A leucine lying on a beta strand, with charged residues close by on either side, marks the site that this nanobody covers. The target is a nucleic acid binding OB-fold protein of the tRNA/helicase type from Desulfatibacillum. All structures and binding effects described here are computed, not measured, and may be mistaken.

Target sequence: MEPEVWEKGCMESDRIRWCEDGRYVKACGRVIIIHTPPTKSGKRVMFITLEDARGLFDVTVFENVSKRCAKIVLSQTVLVVEGVVNRFGLRGVSILARNIRASRRAND

Starting nanobody: QVQLVESGGGLVQAGDSLRLACAASGITNNNYLIGWFRQAPGKEREYIARILLRNNSTYYADSVKGRYTISRDNAKNTAYLQMNSLKPEDTANYYCAAVDIGAGRESLGTFDYWGQGTQVTVSS

Co-folded model of the target and the binder:
Amino acid sequence: MEPEVWEKGCMESDRIRWCEDGRYVKACGRVIIIHTPPTKSGKRVMFITLEDARGLFDVTVFENVSKRCAKIVLSQTVLVVEGVVNRFGLRGVSILARNIRASRRAND
Amino acid sequence: QVQLVESGGGLVQAGDSLRLACAASGITNNNYLIGWFRQAPGKEREYIARILLRNNSTYYADSVKGRYTISRDNAKNTAYLQMNSLKPEDTANYYCAAVDIGAGRESLGTFDYWGQGTQVTVSS
Repeated sequence: MEPEVWEKGCMESDRIRWCEDGRYVKACGRVIIIHTPPTKSGKRVMFITLEDARGLFDVTVFENVSKRCAKIVLSQTVLVVEGVVNRFGLRGVSILARNIRASRRAND
Repeated sequence: QVQLVESGGGLVQAGDSLRLACAASGITNNNYLIGWFRQAPGKEREYIARILLRNNSTYYADSVKGRYTISRDNAKNTAYLQMNSLKPEDTANYYCAAVDIGAGRESLGTFDYWGQGTQVTVSS
């Protein structure tokens, strides 16, 4: 599949992987899986794996953001995510979401 | 520990078909994606197809859609890439890759496991 531009201005997954920690990015992808594991603190965390034309990227959504966007995340196939790159462990990279919305250009 | 070995590459003529295999060992659950990437000389690596083992759902890049088919053998943990109507532009080193999208999500990256690649050369 040629890269479909679901949203202008999005950084592709294979570039996100190399971004410095703390960089603000906008990314767009198809939802592959959503996980909401229990936590010791009782605060809810949502982990989303998304797919674009270049590969996969991961998004972490803490409770304050998920309260605003959970309905969209659970009901939409393609998401637009804005947030900051968080590097963790040896090679882990995730976007800490500040905002998530539906793609305006998702094909019907 | 997941290990991936590609096979089936070679030299073919335009219009021919070729089938690549990715033999995977160490896969212990159905939450793996197995995918194919390719890289031609002087070009960026291209994500071309993947299959999710749990339900066999697939993705294809537009550059190969309709010509390539990804499948797998449930008994062998082997993924296949059937490549039809090959063009000189398909010439590349083809890599199999895998990632577990199940447990341990807070430590996921992109594809975690990679094969060494198998060369496909399509002459006109």

Residues are numbered straight along each chain, without an antibody numbering scheme. The leucine is the target's Leu56, and the binder meets it with Leu33 of CDR1 and Phe111 of CDR3. The rest of CDR3 reaches the target's Ile33, His35, Phe47, Asp58 and Arg17. On a more polar flank, the binder's Tyr47 and Arg50 hold the target's Glu51, while its Glu44 forms a salt bridge with the target's Arg54. Each mutant is built on the best design so far, called the baseline, and compared with it.

With Y59R/G109S in place, predicted binding is stronger than for the starting design. In CDR2, Tyr59 rests against the target's Glu51, whereas Arg59 lies along the target's Arg30, despite their shared positive charge. In CDR3, Gly109 only grazes the target's Asp58. Ser109 hydrogen bonds to it through both backbone and side chain, and also settles against the target's Leu56 and Phe57. A small hydroxyl is a natural partner for a carboxylate, so the serine offers the more obvious explanation, but this mutant cannot separate the edits. Both enter the baseline.

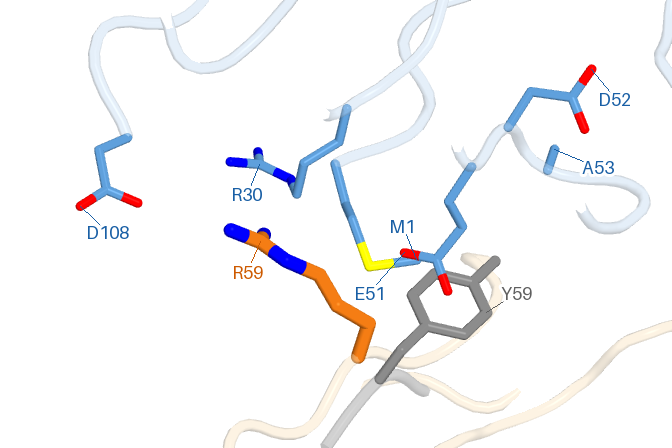
Y59R near the target's Arg30, Glu51 and Ala53, with the old side chain in gray, the new one in orange and target residues in blue. These views use one predicted model apiece and draw its polar contacts as dashes; the text follows the consensus of the predictions, so the two can differ.

Engineered into the baseline, S107D/F111L is predicted to loosen binding sharply. The binder's Ser107 hydrogen bonds to the target's Asp58 and touches its Phe88, while Phe111 covers Leu56. The mutant has no reliable modelled position on the target, so any explanation rests on the old contacts. Aspartate would put a negative charge beside Asp58, and leucine would offer Leu56 less surface than a ring does. Both edits are dropped.

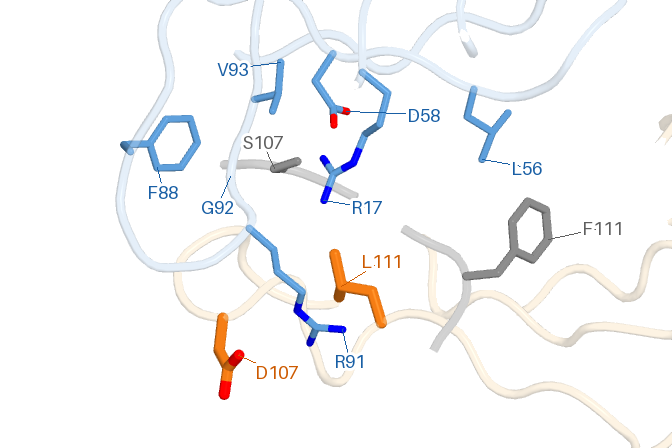
S107D/F111L laid onto the baseline's pose, near the target's Arg17, Leu56, Asp58 and Phe88.

The F111V variant is predicted to bind far less strongly. This edit alone is enough to leave the complex without a dependable arrangement. Valine is hydrophobic but short, and it may fail to reach the target's Leu56 or to support CDR3 as the ring does. The baseline keeps Phe111.

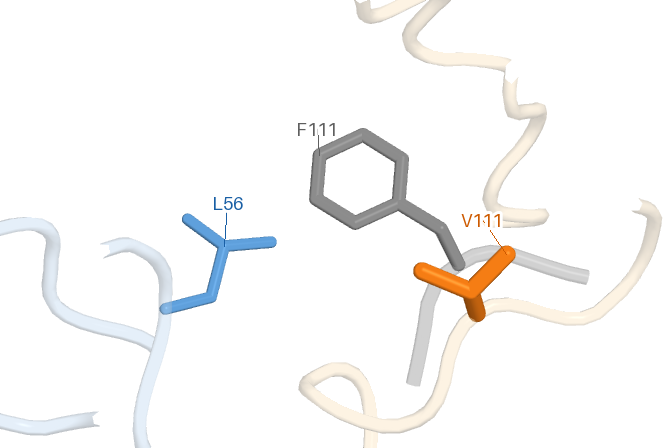
F111V beside the target's Leu56.

Here's what T110N/F111S does to this binder: it greatly lowers predicted affinity. The edits replace Thr110, which hydrogen bonds to the target's Arg17, and put a small polar group where Phe111 meets Leu56. Again no convincing complex emerges. Since shrinking residue 111 is already damaging by itself, we learn little about asparagine at 110. Neither edit is kept.

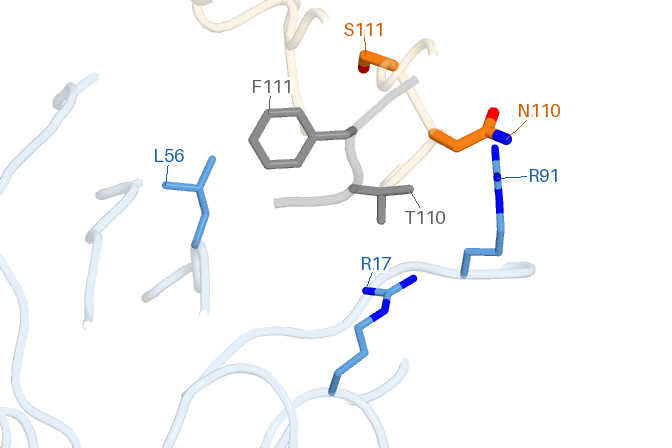
T110N/F111S superimposed on the baseline's pose, with the target's Arg17, Leu56 and Arg91.

With I101F/F111G in place, binding is expected to be much weaker than for the baseline. In CDR3, Ile101 leans on the target's Ile32, whereas Phe101 meets Ile33 and Thr49. Gly111 makes no lasting contact, and the nanobody shifts. Its Val99 now touches Leu56, but it loses the contacts of Arg59 with Arg30, Glu106 with Phe47 and Ser107 with Asp58. A new ring elsewhere in the loop apparently cannot make up for the missing one, and the baseline stands.

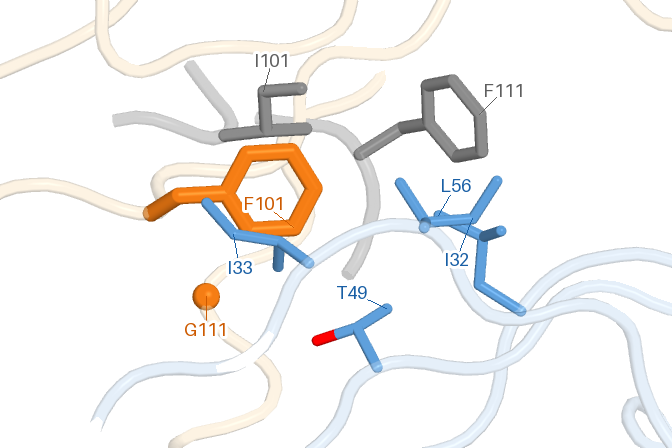
I101F/F111G with the target's Ile32, Ile33, Thr49 and Leu56.

Introducing L33F/S107A loosens modelled binding by a wide margin, and the mutant cannot be placed with any certainty. In the baseline, the binder's Leu33 sits against the target's Ile32, where a phenylalanine may be too bulky. Alanine at 107 also gives up the hydroxyl that bonds to the target's Asp58. Either could be responsible, and both are set aside.

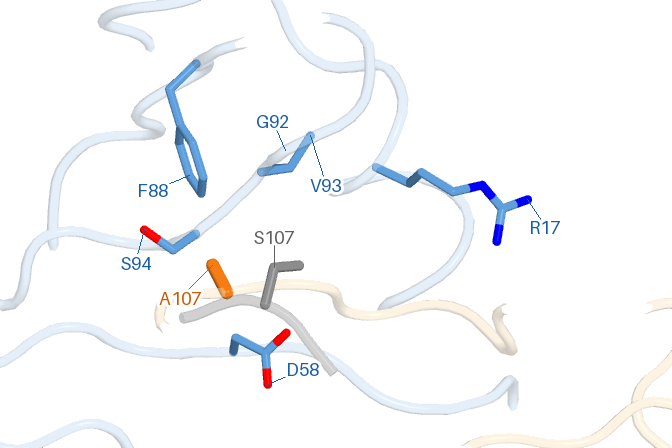
The S107A edit near the target's Arg17, Asp58, Phe88 and Val93.

The R59F variant is expected to bind less strongly. Phe59 leaves the target's Arg30 for Glu51 and Ala53, and the binder's Arg50 no longer lies as closely against Glu51. Removing a pairing of like charges might be expected to help, but arginines can stack their flat ends together, and nearby acidic residues may offset the repulsion. An aromatic ring seems less suited to this polar patch, so Arg59 stays.

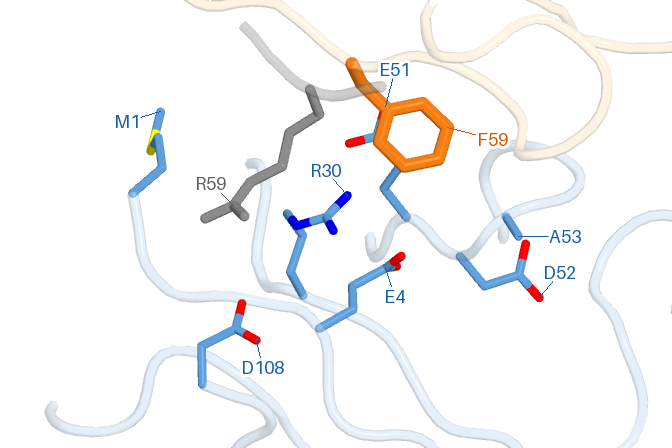
R59F among the target's Arg30, Glu51, Asp52 and Ala53.

The effect of L33R/I101V is a steep drop in predicted affinity. Both original side chains touch the target's Ile32, and the mutant finds no trustworthy fit. Arginine would bring a charge into a hydrophobic contact, while valine would trim that contact from another side. How the cost divides between them is unknown, and neither is carried forward.

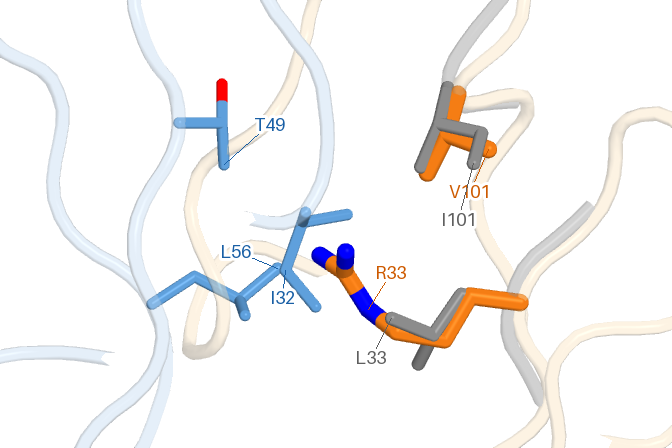
L33R/I101V laid onto the baseline's pose, beside the target's Ile32, Thr49 and Leu56.

With R105N/T110Y in place, computed binding is far weaker than for the baseline, and the position of the nanobody becomes uncertain. The binder's Arg105 bonds to the target's His35 through its backbone, which asparagine could in principle also do. Replacing Thr110, the partner of the target's Arg17, with a large ring may crowd the interface, although this pair of edits cannot establish that. The baseline is unchanged.

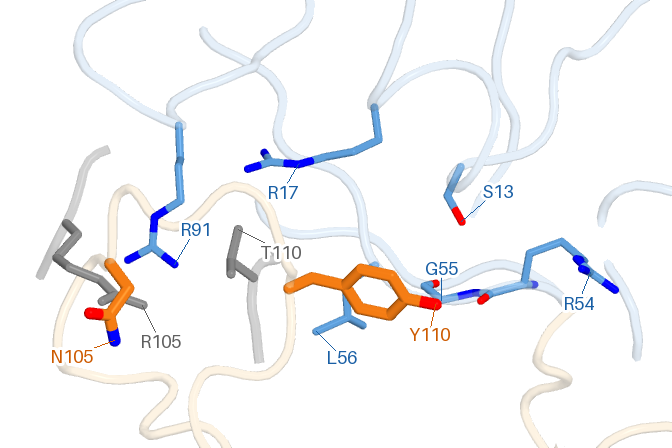
R105N/T110Y superimposed on the baseline's pose, near the target's Arg17, Arg54, Leu56 and Arg91.

Engineered into the baseline, G104N is predicted to tighten binding. Gly104 in CDR3 just brushes the target's His35, and Asn104 lightly touches both His35 and Pro37. These contacts do not explain the gain. One possibility is that replacing a flexible glycine steadies this part of the loop. Asn104 joins the baseline.

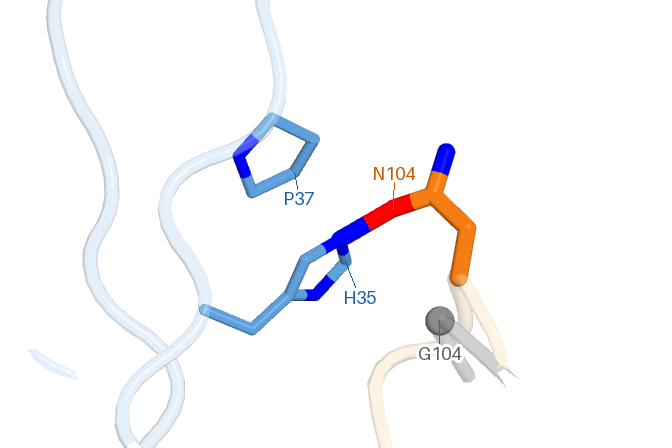
G104N next to the target's His35 and Pro37.

The L52I/S107G variant is predicted to bind much more strongly. In CDR2, Leu52 hardly reaches the target's Ile32, while Ile52 fits against it. In CDR3, Gly107 gives up serine's side-chain bond to Asp58 and its contact with Phe88. Instead, its backbone hydrogen bonds to the target's Arg17 and Asp58 and to the backbone of Val93. Glycine may let the loop draw closer or take a shape that other residues resist.

The changes spread beyond the edited positions. The binder's Ser109 gains a hydrogen bond to Thr49, its Leu108 meets Arg91 and its Tyr47 meets Ala53. Its Glu44 is no longer near the like-charged Asp14, although Ile101 lets go of Ile32 and Glu106 of Phe88. The credit belongs to the pair of edits, and both pass into the baseline.

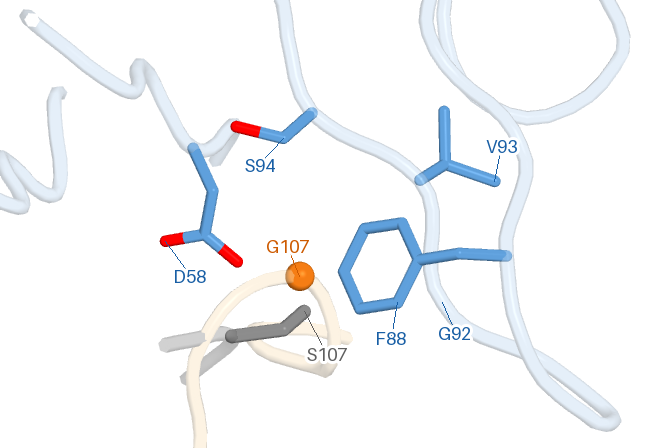
The S107G edit with the target's Asp58, Phe88, Gly92, Val93 and Ser94.

Here's what I101L does to the new baseline: it lowers predicted affinity. Leu101 keeps the backbone hydrogen bond to the target's His35 and adds contacts with Ile32 and Ile33. The binder's Phe111, which is off Leu56 in this baseline, returns to it, while Ser109 loses touch with it. Extra hydrophobic contact is therefore no guarantee of improvement, perhaps because leucine's different branching nudges the rest of the loop. Ile101 is retained.

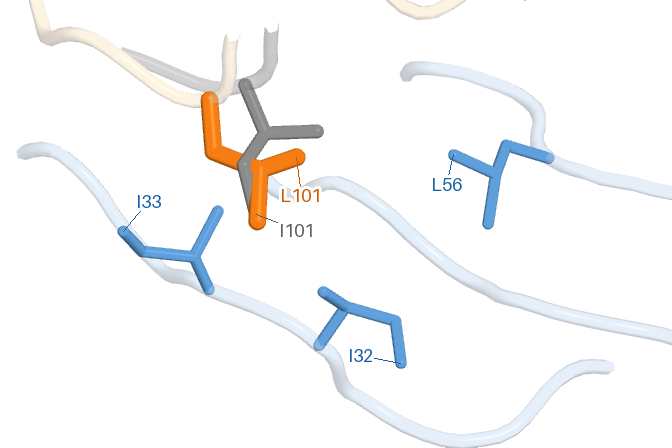
I101L near the target's Ile32, Ile33 and Leu56.

With G107V in place, modelled binding is weaker than for the baseline. Val107 presses against the target's Asp58 and Phe88, but the backbone bonds to Arg17, Asp58 and Val93 disappear. So do the contacts of the binder's Leu33 with Leu56, Tyr47 with Ala53 and Leu108 with Arg91. This single edit supports the idea that glycine allows a close backbone approach that a branched side chain obstructs. Gly107 stays.

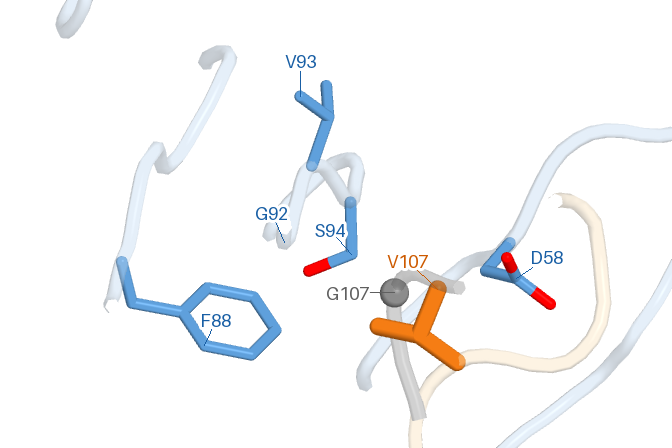
G107V with the target's Asp58, Phe88, Gly92 and Val93.

Built into the baseline, R59Y/E106R is expected to loosen binding severely, leaving no well-defined complex. Tyrosine replaces the arginine that lies along the target's Arg30, and arginine replaces the Glu106 that rests on the target's Phe47. The starting design forms a modelled complex with Tyr59 in place, which casts some suspicion on the longer, oppositely charged residue at 106, but neither edit is tested alone. Both are discarded.

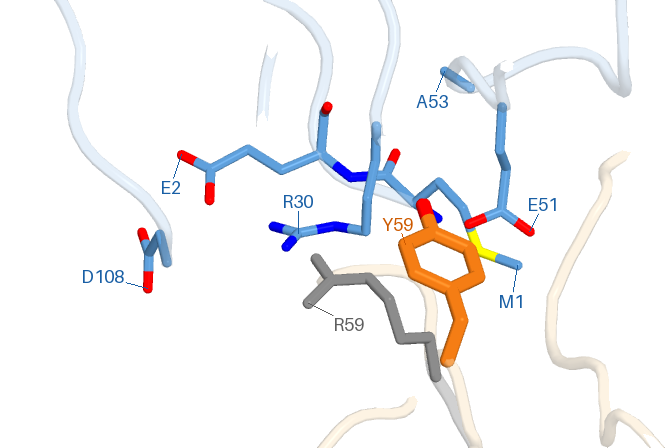
The R59Y edit laid onto the baseline's pose, near the target's Arg30, Glu51 and Ala53.

The I52K variant is predicted to bind less strongly. Ile52 makes a hydrophobic contact with the target's Ile32, and Lys52 trades this for a hydrogen bond to the same residue's backbone. That bond may not repay the lost packing and the cost of drawing a charge away from water. The baseline keeps Ile52.

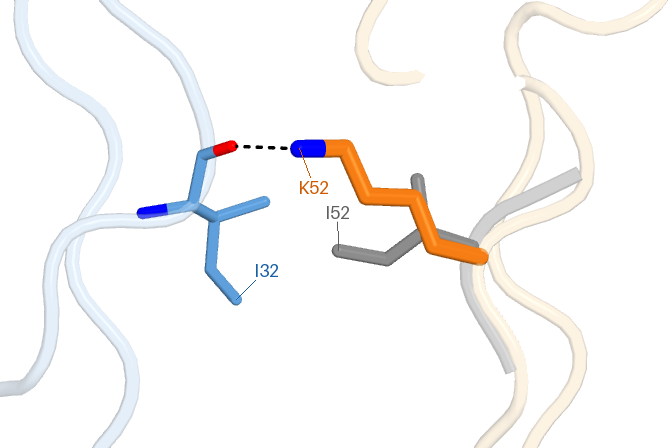
I52K beside the target's Ile32.

As for E106S, it leaves predicted affinity about the same. Ser106 touches the target's Phe47 just as Glu106 does, while the binder's Ile101 picks up a contact with Ile33 and its Ala103 one with His35. The negative charge at 106 thus appears dispensable. With no clear gain, the baseline keeps its glutamate.

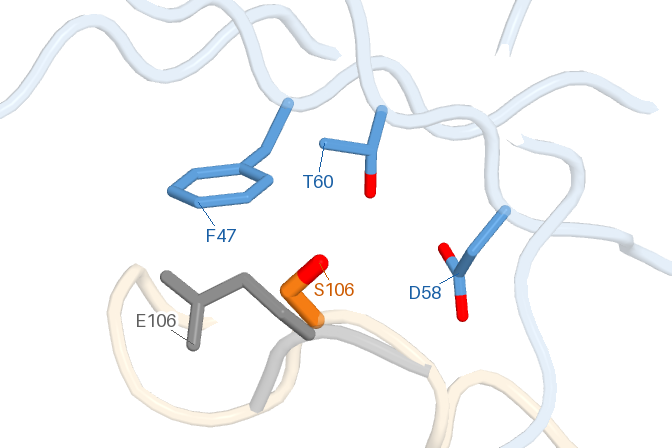
E106S with the target's Phe47, Asp58 and Thr60.

The best design overall carries L52I/Y59R/G104N/S107G/G109S. It is predicted to bind much more strongly than the starting nanobody, and its interface is modelled with confidence.

Final nanobody: QVQLVESGGGLVQAGDSLRLACAASGITNNNYLIGWFRQAPGKEREYIARIILRNNSTRYADSVKGRYTISRDNAKNTAYLQMNSLKPEDTANYYCAAVDIGANREGLSTFDYWGQGTQVTVSS

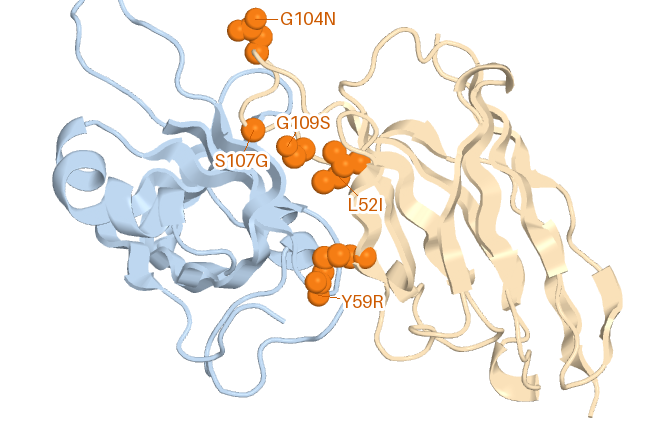
The whole final complex, with the target in pale blue, the binder in pale orange and the side chains that differ from the start as orange spheres.

For this target, the predictions favor a CDR3 that lies close enough to bond through its backbone. Glycine at binder position 107 reaches the target's Arg17, Asp58 and Val93, and serine at 109 supplies a small hydroxyl near Asp58 and Thr49. Around them, the binder's Leu108 and Asp112 engage Arg91, and its Thr110 meets Arg17. Asparagine is preferred to glycine at 104, and either glutamate or serine serves at 106.

The target's Leu56 and Ile32 call for hydrophobic side chains of moderate size, supplied by the binder's Leu33, Val99 and Ile52. Isoleucine is favored over leucine at 101. Phe111 is worth keeping, since every mutant with a smaller residue there fares far worse, although the ring is not among the final design's main contacts and may partly act by supporting the loop. On the polar flank, the models favor Arg59 beside the target's Arg30, and they retain Tyr47 and Arg50 at Glu51 and Glu44 at Arg54.

The clearest things to avoid, by these predictions, are a smaller residue at 111, valine at 107, lysine at 52 and phenylalanine at 59. Bulk or charge at 33, a ring at 110 and arginine at 106 also merit caution, though each is seen only alongside another edit.